# A nanobody against ferrous iron transport protein A

Target, ferrous iron transport protein A from Halodesulfurarchaeum: MGRKNITGKENGETRRGKRKRKRRRLNELGRKKRGRIKEIDDALREELGEMGIRSGKELVVQSKQPFNGPITITIGHSTTSLSQDHARRIYVATDDE

Starting nanobody, numbered sequentially along the chain: QVQLQESGGGLVQPGGSLRLSCAASGSIRSVKRTGWYRQTPGNQRELVATISFLGRTKYADSLKGRFTISRENAENTVYLQMNSLKPEDTAIYYCKYELLGDKSDTVDYWGQGTQVTVSS

Structure prediction before any mutation:
């Protein structure tokens, strides 16, 4: 006893097979982590876009300088360094779990 | 609270050089772009040069490679090296910082200007 039969008669299943990706600010990613850019602060979008840094692109954090220093990212074959303040205005989706 | 102080202007003969400096004080984080503009009487300020937080530079077409913008690593000081100066370069030169605001907007700060006079 105790089965829920009210509405579950055809959940034949297809699981929603995807885990929801965690959204993070770019400055929060660790070294060698990947993320897909989801949003860029409006004020930076044009300048970053001219360097190929746009929503939908996948990046890798190549290095991070200590003491809140710059973060270097790679998109394809291009490498760009960003301050902590600029990086925190770029939002990425990760599978960090 | 950002305040800008230009220096390095003055009187110079045609063909000479000047280096302008713009020192910023206050909380200078999240710079989008810094630049130099100039103004002659009766005209609007016109672009001279900008440098973005990514280091990309832009110059007014009329400069023909005579001017170079640069900045310190901390982005608290921006420079304009002006070579091969001509009388038509005579103007008040202003520095501008464009900072990121809290709501994806930009907040602009201007210096008070420094006079450059090119005359024989």
């Amino acid at each position: 006893m105790g089965r829920k039969n009210i509405t579950g008669k055809e959940n034949g299943e297809t699981r929603r097979g995807k885990r929801k990706r965690k959204r993070r600010r770019l400055n929060e990613l660790g070294r060698k982590k990947r993320g897909r850019i989801k949003e860029i602060d409006d004020a930076l979008r044009e300048e970053l876009g001219e360097m190929g840094i746009r929503s939908g692109k996948e990046l890798v954090v190549q290095s991070k300088q200590p003491f809140n220093g710059p973060i270097t990212i790679t998109i394809g074959h291009s490498t760009t360094s960003l301050s902590q303040d600029h990086a925190r205005r770029i939002y990425v989706a990760t599978d960090d779990e | 609270q950002v305040q800008l102080q230009e220096s390095g202007g003055g009187l110079v003969q045609p063909g000479g050089s000047l280096r302008l400096s713009c020192a910023a004080s206050g909380s200078i984080r999240s710079v989008k772009r810094t630049g130099w503009y100039r103004q002659t009487p009766g005209n609007q300020r016109e672009l001279v040069a900008t440098i973005s937080f990514l280091g990309r530079t832009k110059y007014a077409d009329s400069l023909k490679g005579r001017f170079t913008i640069s900045r310190e690593n901390a982005e608290n000081t921006v420079y304009l090296q002006m070579n091969s100066l001509k009388p038509e370069d005579t103007a008040i030169y202003y520095c501008k910082y464009e900072l990121l605001g809290d709501k994806s907007d930009t907040v602009d700060y201007w210096g008070q200007g420094t006079q450059v006079t090119v005359s024989s």

All structures and outcomes described here come from computational prediction of the binding interface, not from measurement.

## 1. V107I

The binder's V107, in CDR3, has no stable contact with the target. In the event of V107I, predicted affinity stays put. Isoleucine makes no lasting contact either, so its extra methyl group presumably has nothing to bury against. The starting design remains the incumbent.

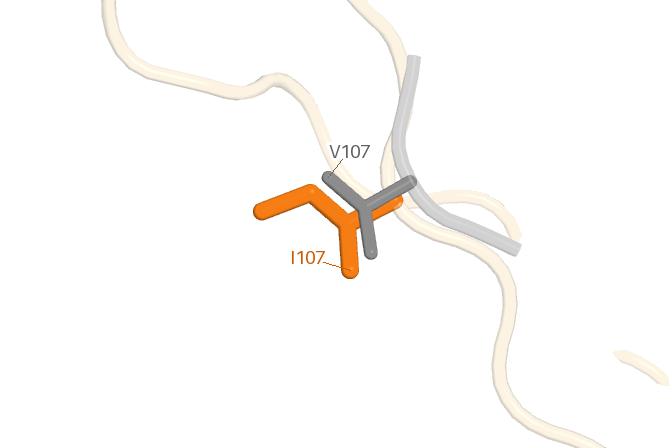
Close-up of V107I, with the old side chain gray and the new one orange; target residues, blue in these views, are too distant to appear here. The close-ups each come from a single predicted structure, whose polar contacts are dashed; the discussion ignores those that don't recur across predictions.

## 2. V31R/K32L/F53R

In the binder's CDR1, the backbone of V31 hydrogen-bonds to target H86, while K32 rests on target A43 and hydrogen-bonds to its backbone. F53, in CDR2, lies against target L44, E47, L48 and H86. Following V31R/K32L/F53R, predicted binding is sharply reduced.

The variant cannot be placed reliably on the target. Leucine lacks lysine's side-chain hydrogen-bond donor, and R53 would bring charge to a largely nonpolar patch, but the blame cannot be apportioned from this variant. The incumbent stands.

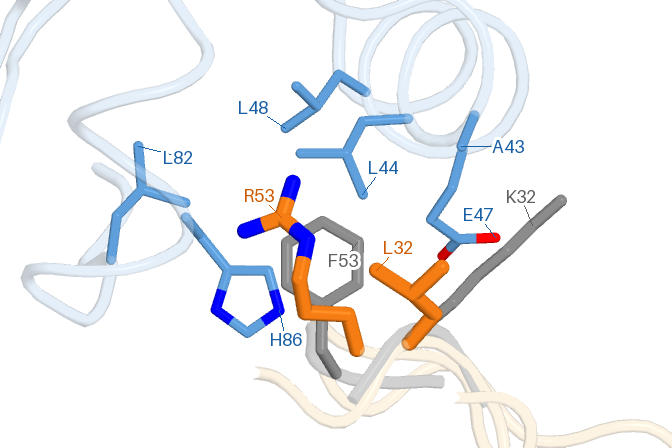
F53R and K32L, laid onto the earlier pose, with target A43, L44, E47, L48, L82 and H86.

## 3. R29S/T34M/D105N

The binder's R29, in CDR1, lies against target D85 and forms a salt bridge with it. T34 has no persistent contact, and D105 in CDR3 only grazes target A43. The R29S/T34M/D105N mutations boost predicted affinity, and the variant becomes the incumbent.

The contacts do not explain the gain. S29 and M34 make no stable contact, N105 still grazes A43, and the binder's R56 loses its salt bridge to target E50. Removing a negative charge near an acidic target loop may help, but no mutation is tested alone.

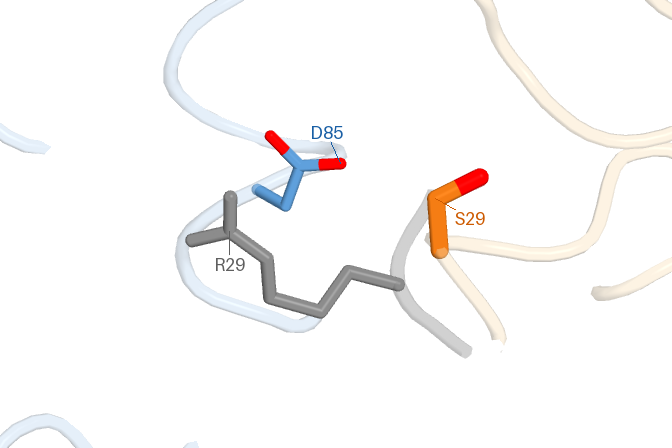
R29S beside target D85.

## 4. S30N/F53L

The binder's S30, in CDR1, touches and hydrogen-bonds to target D85, while F53 covers the patch around target L44 and L48. The model suggests that S30N/F53L leaves affinity far lower than before.

No dependable pose emerges. Leucine is hydrophobic but lacks the broad, flat face of phenylalanine, and asparagine may fit less well than serine beside D85. Either could be responsible, and neither is kept.

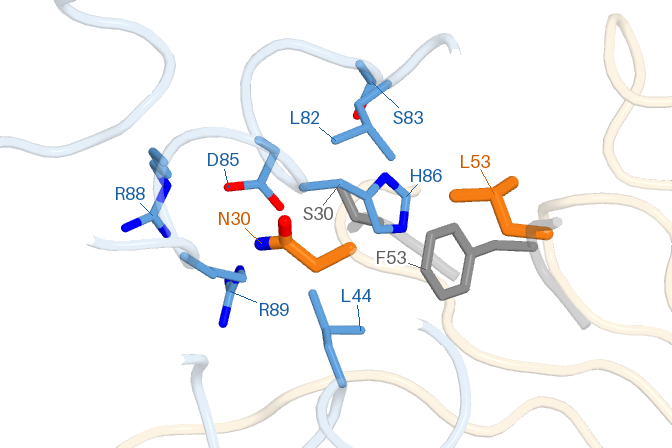
F53L and S30N, laid onto the earlier pose, with target residues including L44, D85 and H86.

## 5. F53R

Here the only change is to the binder's F53, the ring that meets target L44, E47, L48 and H86. With F53R, the computed affinity of the binder for the target falls steeply.

The model no longer settles on a binding mode, so this mutation alone could account for the result of variant 2. Although the acidic E47 is nearby, pairing with it probably cannot repay the cost of stripping water from arginine between leucines. The incumbent keeps F53.

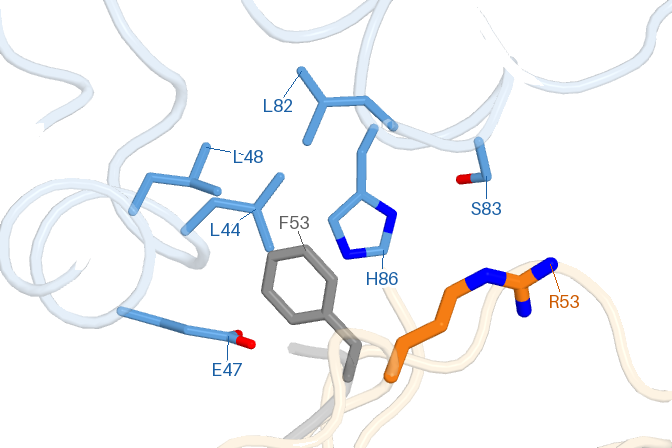
F53R among target L44, E47, L48, L82, S83 and H86.

## 6. L100H

The binder's L100, in CDR3, leans on target L44 and R89. The short version for L100H: likely much worse binding.

The position of the variant on the target is uncertain. Leucine can nestle against another leucine and the aliphatic stem of an arginine, whereas histidine's rigid, polar ring probably suits neither. The mutation is discarded.

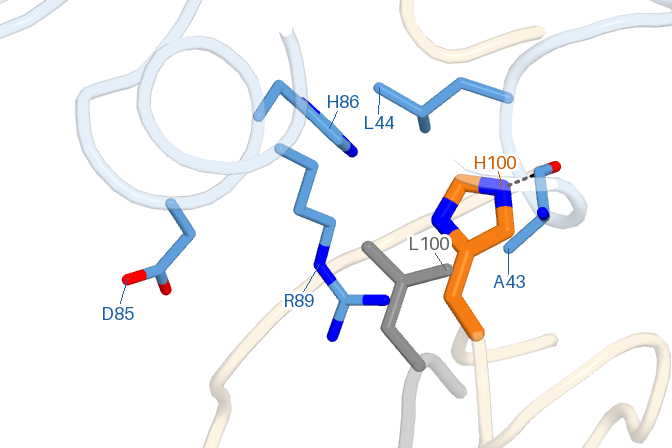
L100H with target A43, L44, D85, H86 and R89.

## 7. T57K

The binder's T57 is in CDR2 but does not consistently touch the target. In the event of T57K, affinity will probably stay about the same. The lysine finds no steady partner, suggesting that positive charge does little merely by being near an acidic surface. The incumbent is unchanged.

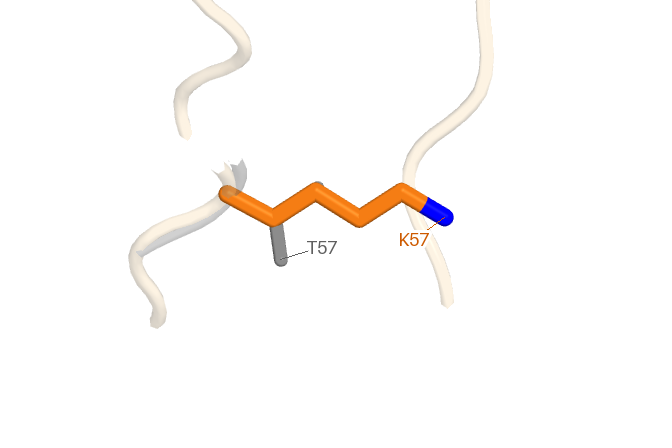
T57K, with no target residue near enough to be drawn.

## 8. S52N/T106V

The binder's S52, in CDR2, touches and hydrogen-bonds to target E47, and T106 in CDR3 just brushes target A43. Following S52N/T106V, modelled binding is enhanced, and both mutations enter the incumbent.

N52 stays against E47 without the hydrogen bond, while V106 now packs against A43, a natural pairing of nonpolar groups. The binder's charged residues also change partners. K32 gives up its packing against A43 to lie along E47 in a salt bridge, R56 loses its bridge to E47, and K58 gains one to target E50. The benefit may come from the packing, the rearranged charges or both.

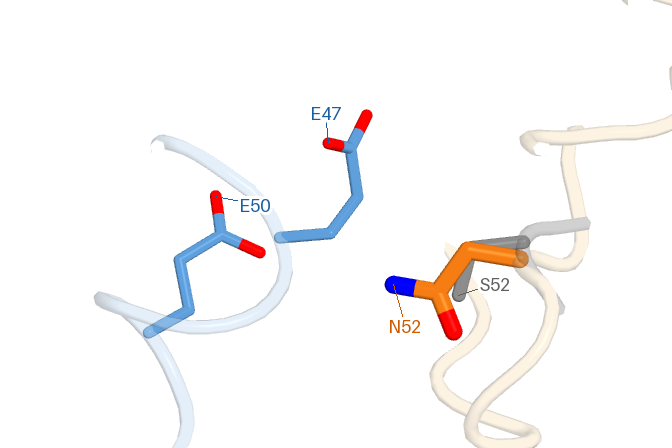
S52N near target E47 and E50.

## 9. V31L/K32Q

The binder's V31 hydrogen-bonds through its backbone to target H86. K32 now combines its hydrogen bond to the target's A43 backbone with packing and a salt bridge at E47. The V31L/K32Q mutations severely compromise predicted affinity.

The model finds no convincing placement. Neutral glutamine cannot form the salt bridge, and a bulkier residue 31 might displace the backbone from H86; these effects cannot be separated here. The incumbent holds.

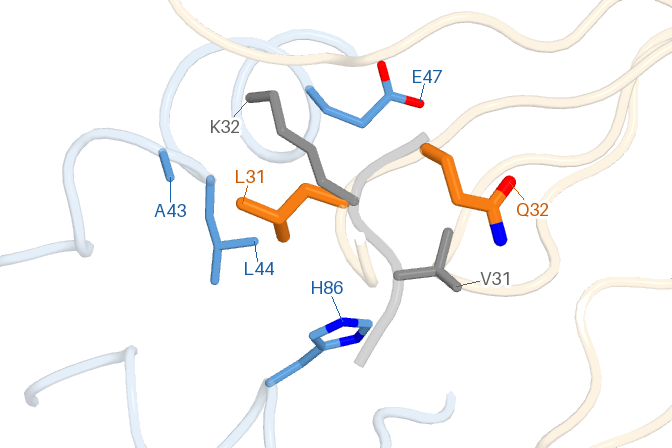
V31L and K32Q with target A43, L44, E47 and H86.

## 10. F53S/K103Q

The binder's F53 sits on target L44, E47, L48 and H86, and the backbone of K103 in CDR3 hydrogen-bonds to target R89. The model suggests that F53S/K103Q leaves affinity much lower than before.

The resulting pose is unreliable. Glutamine could in principle keep a backbone hydrogen bond, whereas serine would leave the hydrophobic patch uncovered. F53S is thus the likelier cause, though it is not isolated. Both mutations are dropped.

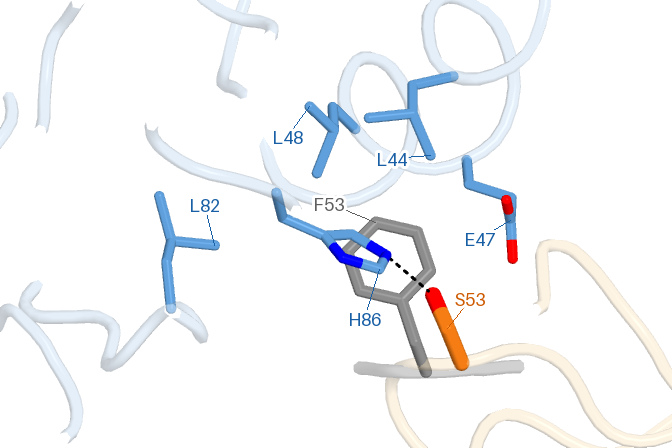
F53S facing target L44, E47, L48, L82 and H86.

## 11. S30E/R33K

In CDR1, the binder's S30 hydrogen-bonds to target D85, and R33 forms a salt bridge with target E47. With S30E/R33K, predicted affinity falls markedly.

E30 lies against target D85 and H86 but loses the hydrogen bond, and it brings one carboxylate near another. K33 scarcely reaches E47, so even a mutation that conserves charge can forfeit a salt bridge. Both changes plausibly contribute, and the incumbent is retained.

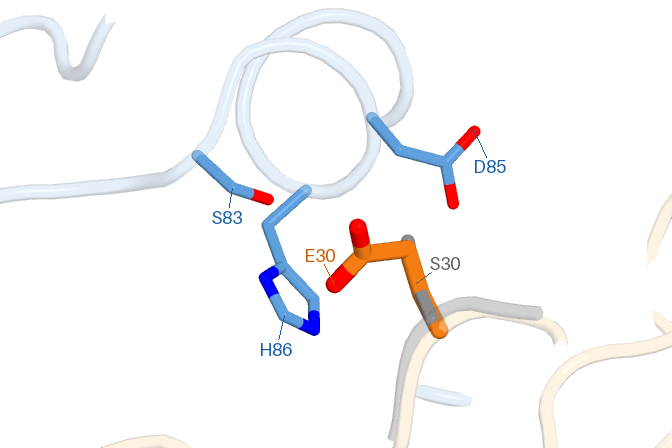
S30E next to target S83, D85 and H86.

## 12. I28T

The binder's I28, in CDR1, makes no sustained contact with the target. The short version for I28T: likely better binding. This variant takes over as the incumbent.

T28 makes no stable contact either, but its neighbors change. The binder's S29 gains a backbone hydrogen bond to target S83 and a hydrogen bond to D85, while S30 loses its own bond to D85. The effect appears to be indirect, with threonine letting the loop settle differently.

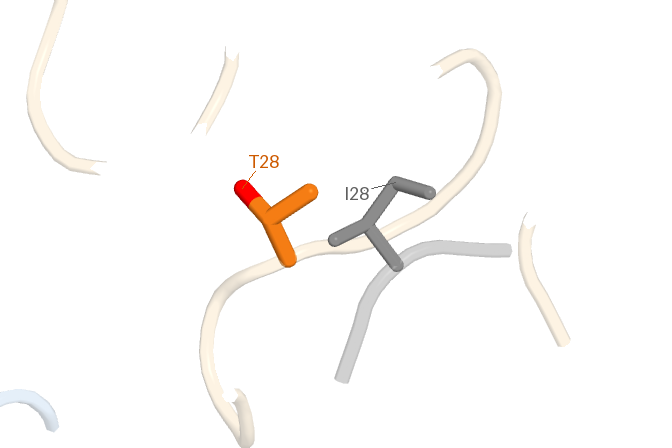
I28T, with the old binder laid onto the new pose and no target residue close enough to show.

## 13. K32N

In the incumbent, K32 runs along target A43, L44 and E47, hydrogen-bonding to the A43 backbone and forming a salt bridge with E47. In the event of K32N, affinity will probably decrease greatly.

N32 preserves the hydrogen bond but loses the packing and the salt bridge, and a new contact between the binder's L100 and target H86 does not compensate. Lysine's length and charge together seem to be what matter, consistent with the leucine and glutamine variants. K32 stays.

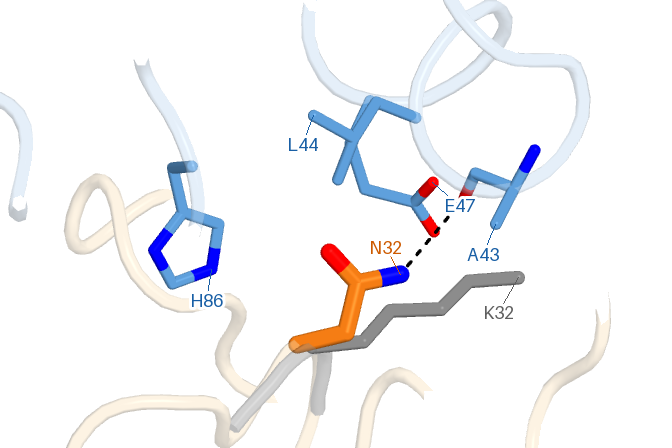
K32N with target A43, L44, E47 and H86.

## 14. F53L/L100G

The binder's F53 and L100 both touch target L44; F53 also meets E47, L48 and H86, and L100 meets R89. Following F53L/L100G, predicted binding is greatly reduced.

No trustworthy pose is found. Shrinking one side chain and removing the other probably hollows out the hydrophobic center of the interface, though their separate shares are unknown. The incumbent keeps both residues.

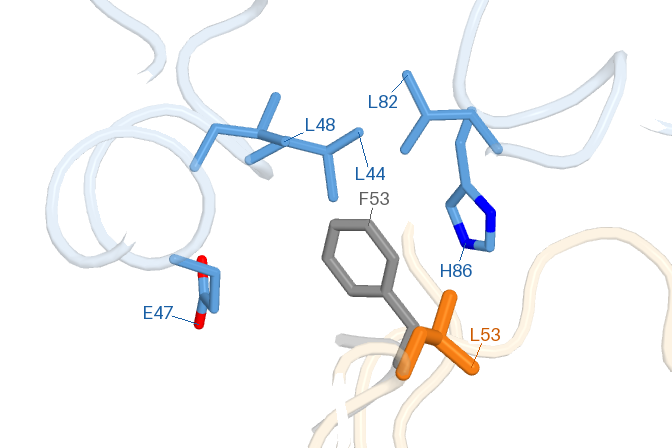
F53L, laid onto the earlier pose, with target L44, E47, L48, L82 and H86.

## 15. S29G

The binder's S29 hydrogen-bonds to target D85 and, through its backbone, to target S83. The S29G mutation compromises predicted affinity.

G29 has no lasting contact. The binder's S30 recovers its hydrogen bond to D85, but K32 slips off target L44. Glycine lacks the hydroxyl and may also loosen the loop, which would explain why even the backbone bond disappears. S29 is retained.

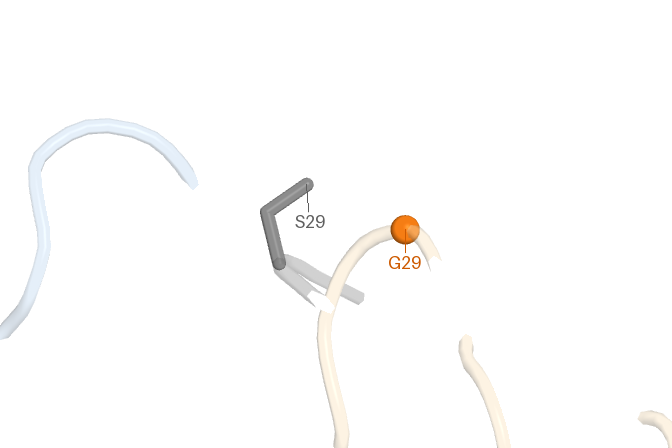
S29G, with the old binder laid onto the new pose and no target residue within drawing range.

## 16. N52R

The binder's N52 rests against target E47. The model suggests that N52R leaves affinity lower than before.

R52 keeps that contact and adds a salt bridge to target E50, but the binder's K32 loses contact with target L44, and its L54 with target L48. Serine and asparagine are both accommodated here, so arginine's bulk probably disturbs nearby packing worth more than the new ion pair. The incumbent stands.

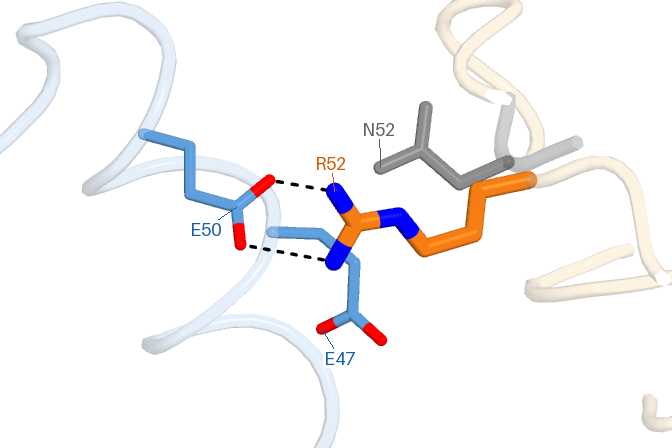
N52R with target E47 and E50.

## 17. S30A/S104D

The binder's S30 now simply touches target D85, while S104 in CDR3 hydrogen-bonds to target D41. With S30A/S104D, computed affinity falls.

A30 preserves the contact with D85. D104 presses against target D41 and D42 and hydrogen-bonds to the D42 backbone, but places its negative charge close to theirs. Repulsion is the likelier explanation, although a cost from S30A cannot be excluded. Neither mutation is adopted.

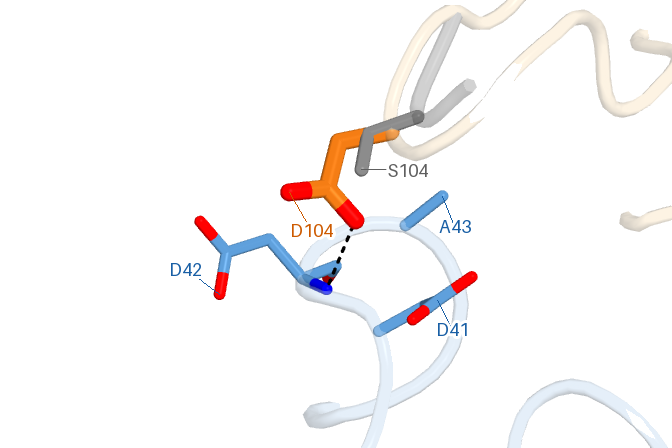
S104D beside target D41, D42 and A43.

## What the target favors

The best design is variant 12, which carries I28T/R29S/T34M/S52N/D105N/T106V. It has a confidently modelled interface and is predicted to bind far better than the starting nanobody.

Final sequence: QVQLQESGGGLVQPGGSLRLSCAASGSTSSVKRMGWYRQTPGNQRELVATINFLGRTKYADSLKGRFTISRENAENTVYLQMNSLKPEDTAIYYCKYELLGDKSNVVDYWGQGTQVTVSS

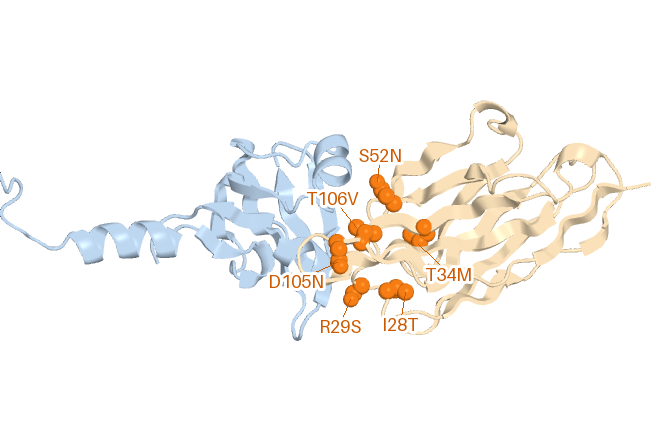
The final complex, with the target pale blue, the binder pale orange and the side chains that differ from the start as orange spheres.

The predictions favor a hydrophobic center, with the binder's aromatic F53 over target L44, E47, L48 and H86, its aliphatic L100 against L44 and R89, and its L54 against L48 and M51. Every variant that replaces F53 or L100 loses a reliable pose.

Around this center, they favor a long, positive side chain at binder position 32 to reach target E47, and a compact one at 52. The binder's R56 and K58 pair with target E50, and R33 is probably worth keeping. Small hydroxyl-bearing residues suit the acidic edges, with binder S29 at target D85 and binder S104 at target D41, while threonine at 28 appears to help position CDR1. The backbones of binder V31 and G101 add hydrogen bonds to target H86 and R89.

The predictions argue against polar or charged replacements in the hydrophobic center, acidic side chains facing target D41, D42 or D85, glycine at binder position 29, and a salt bridge gained at the expense of neighboring packing.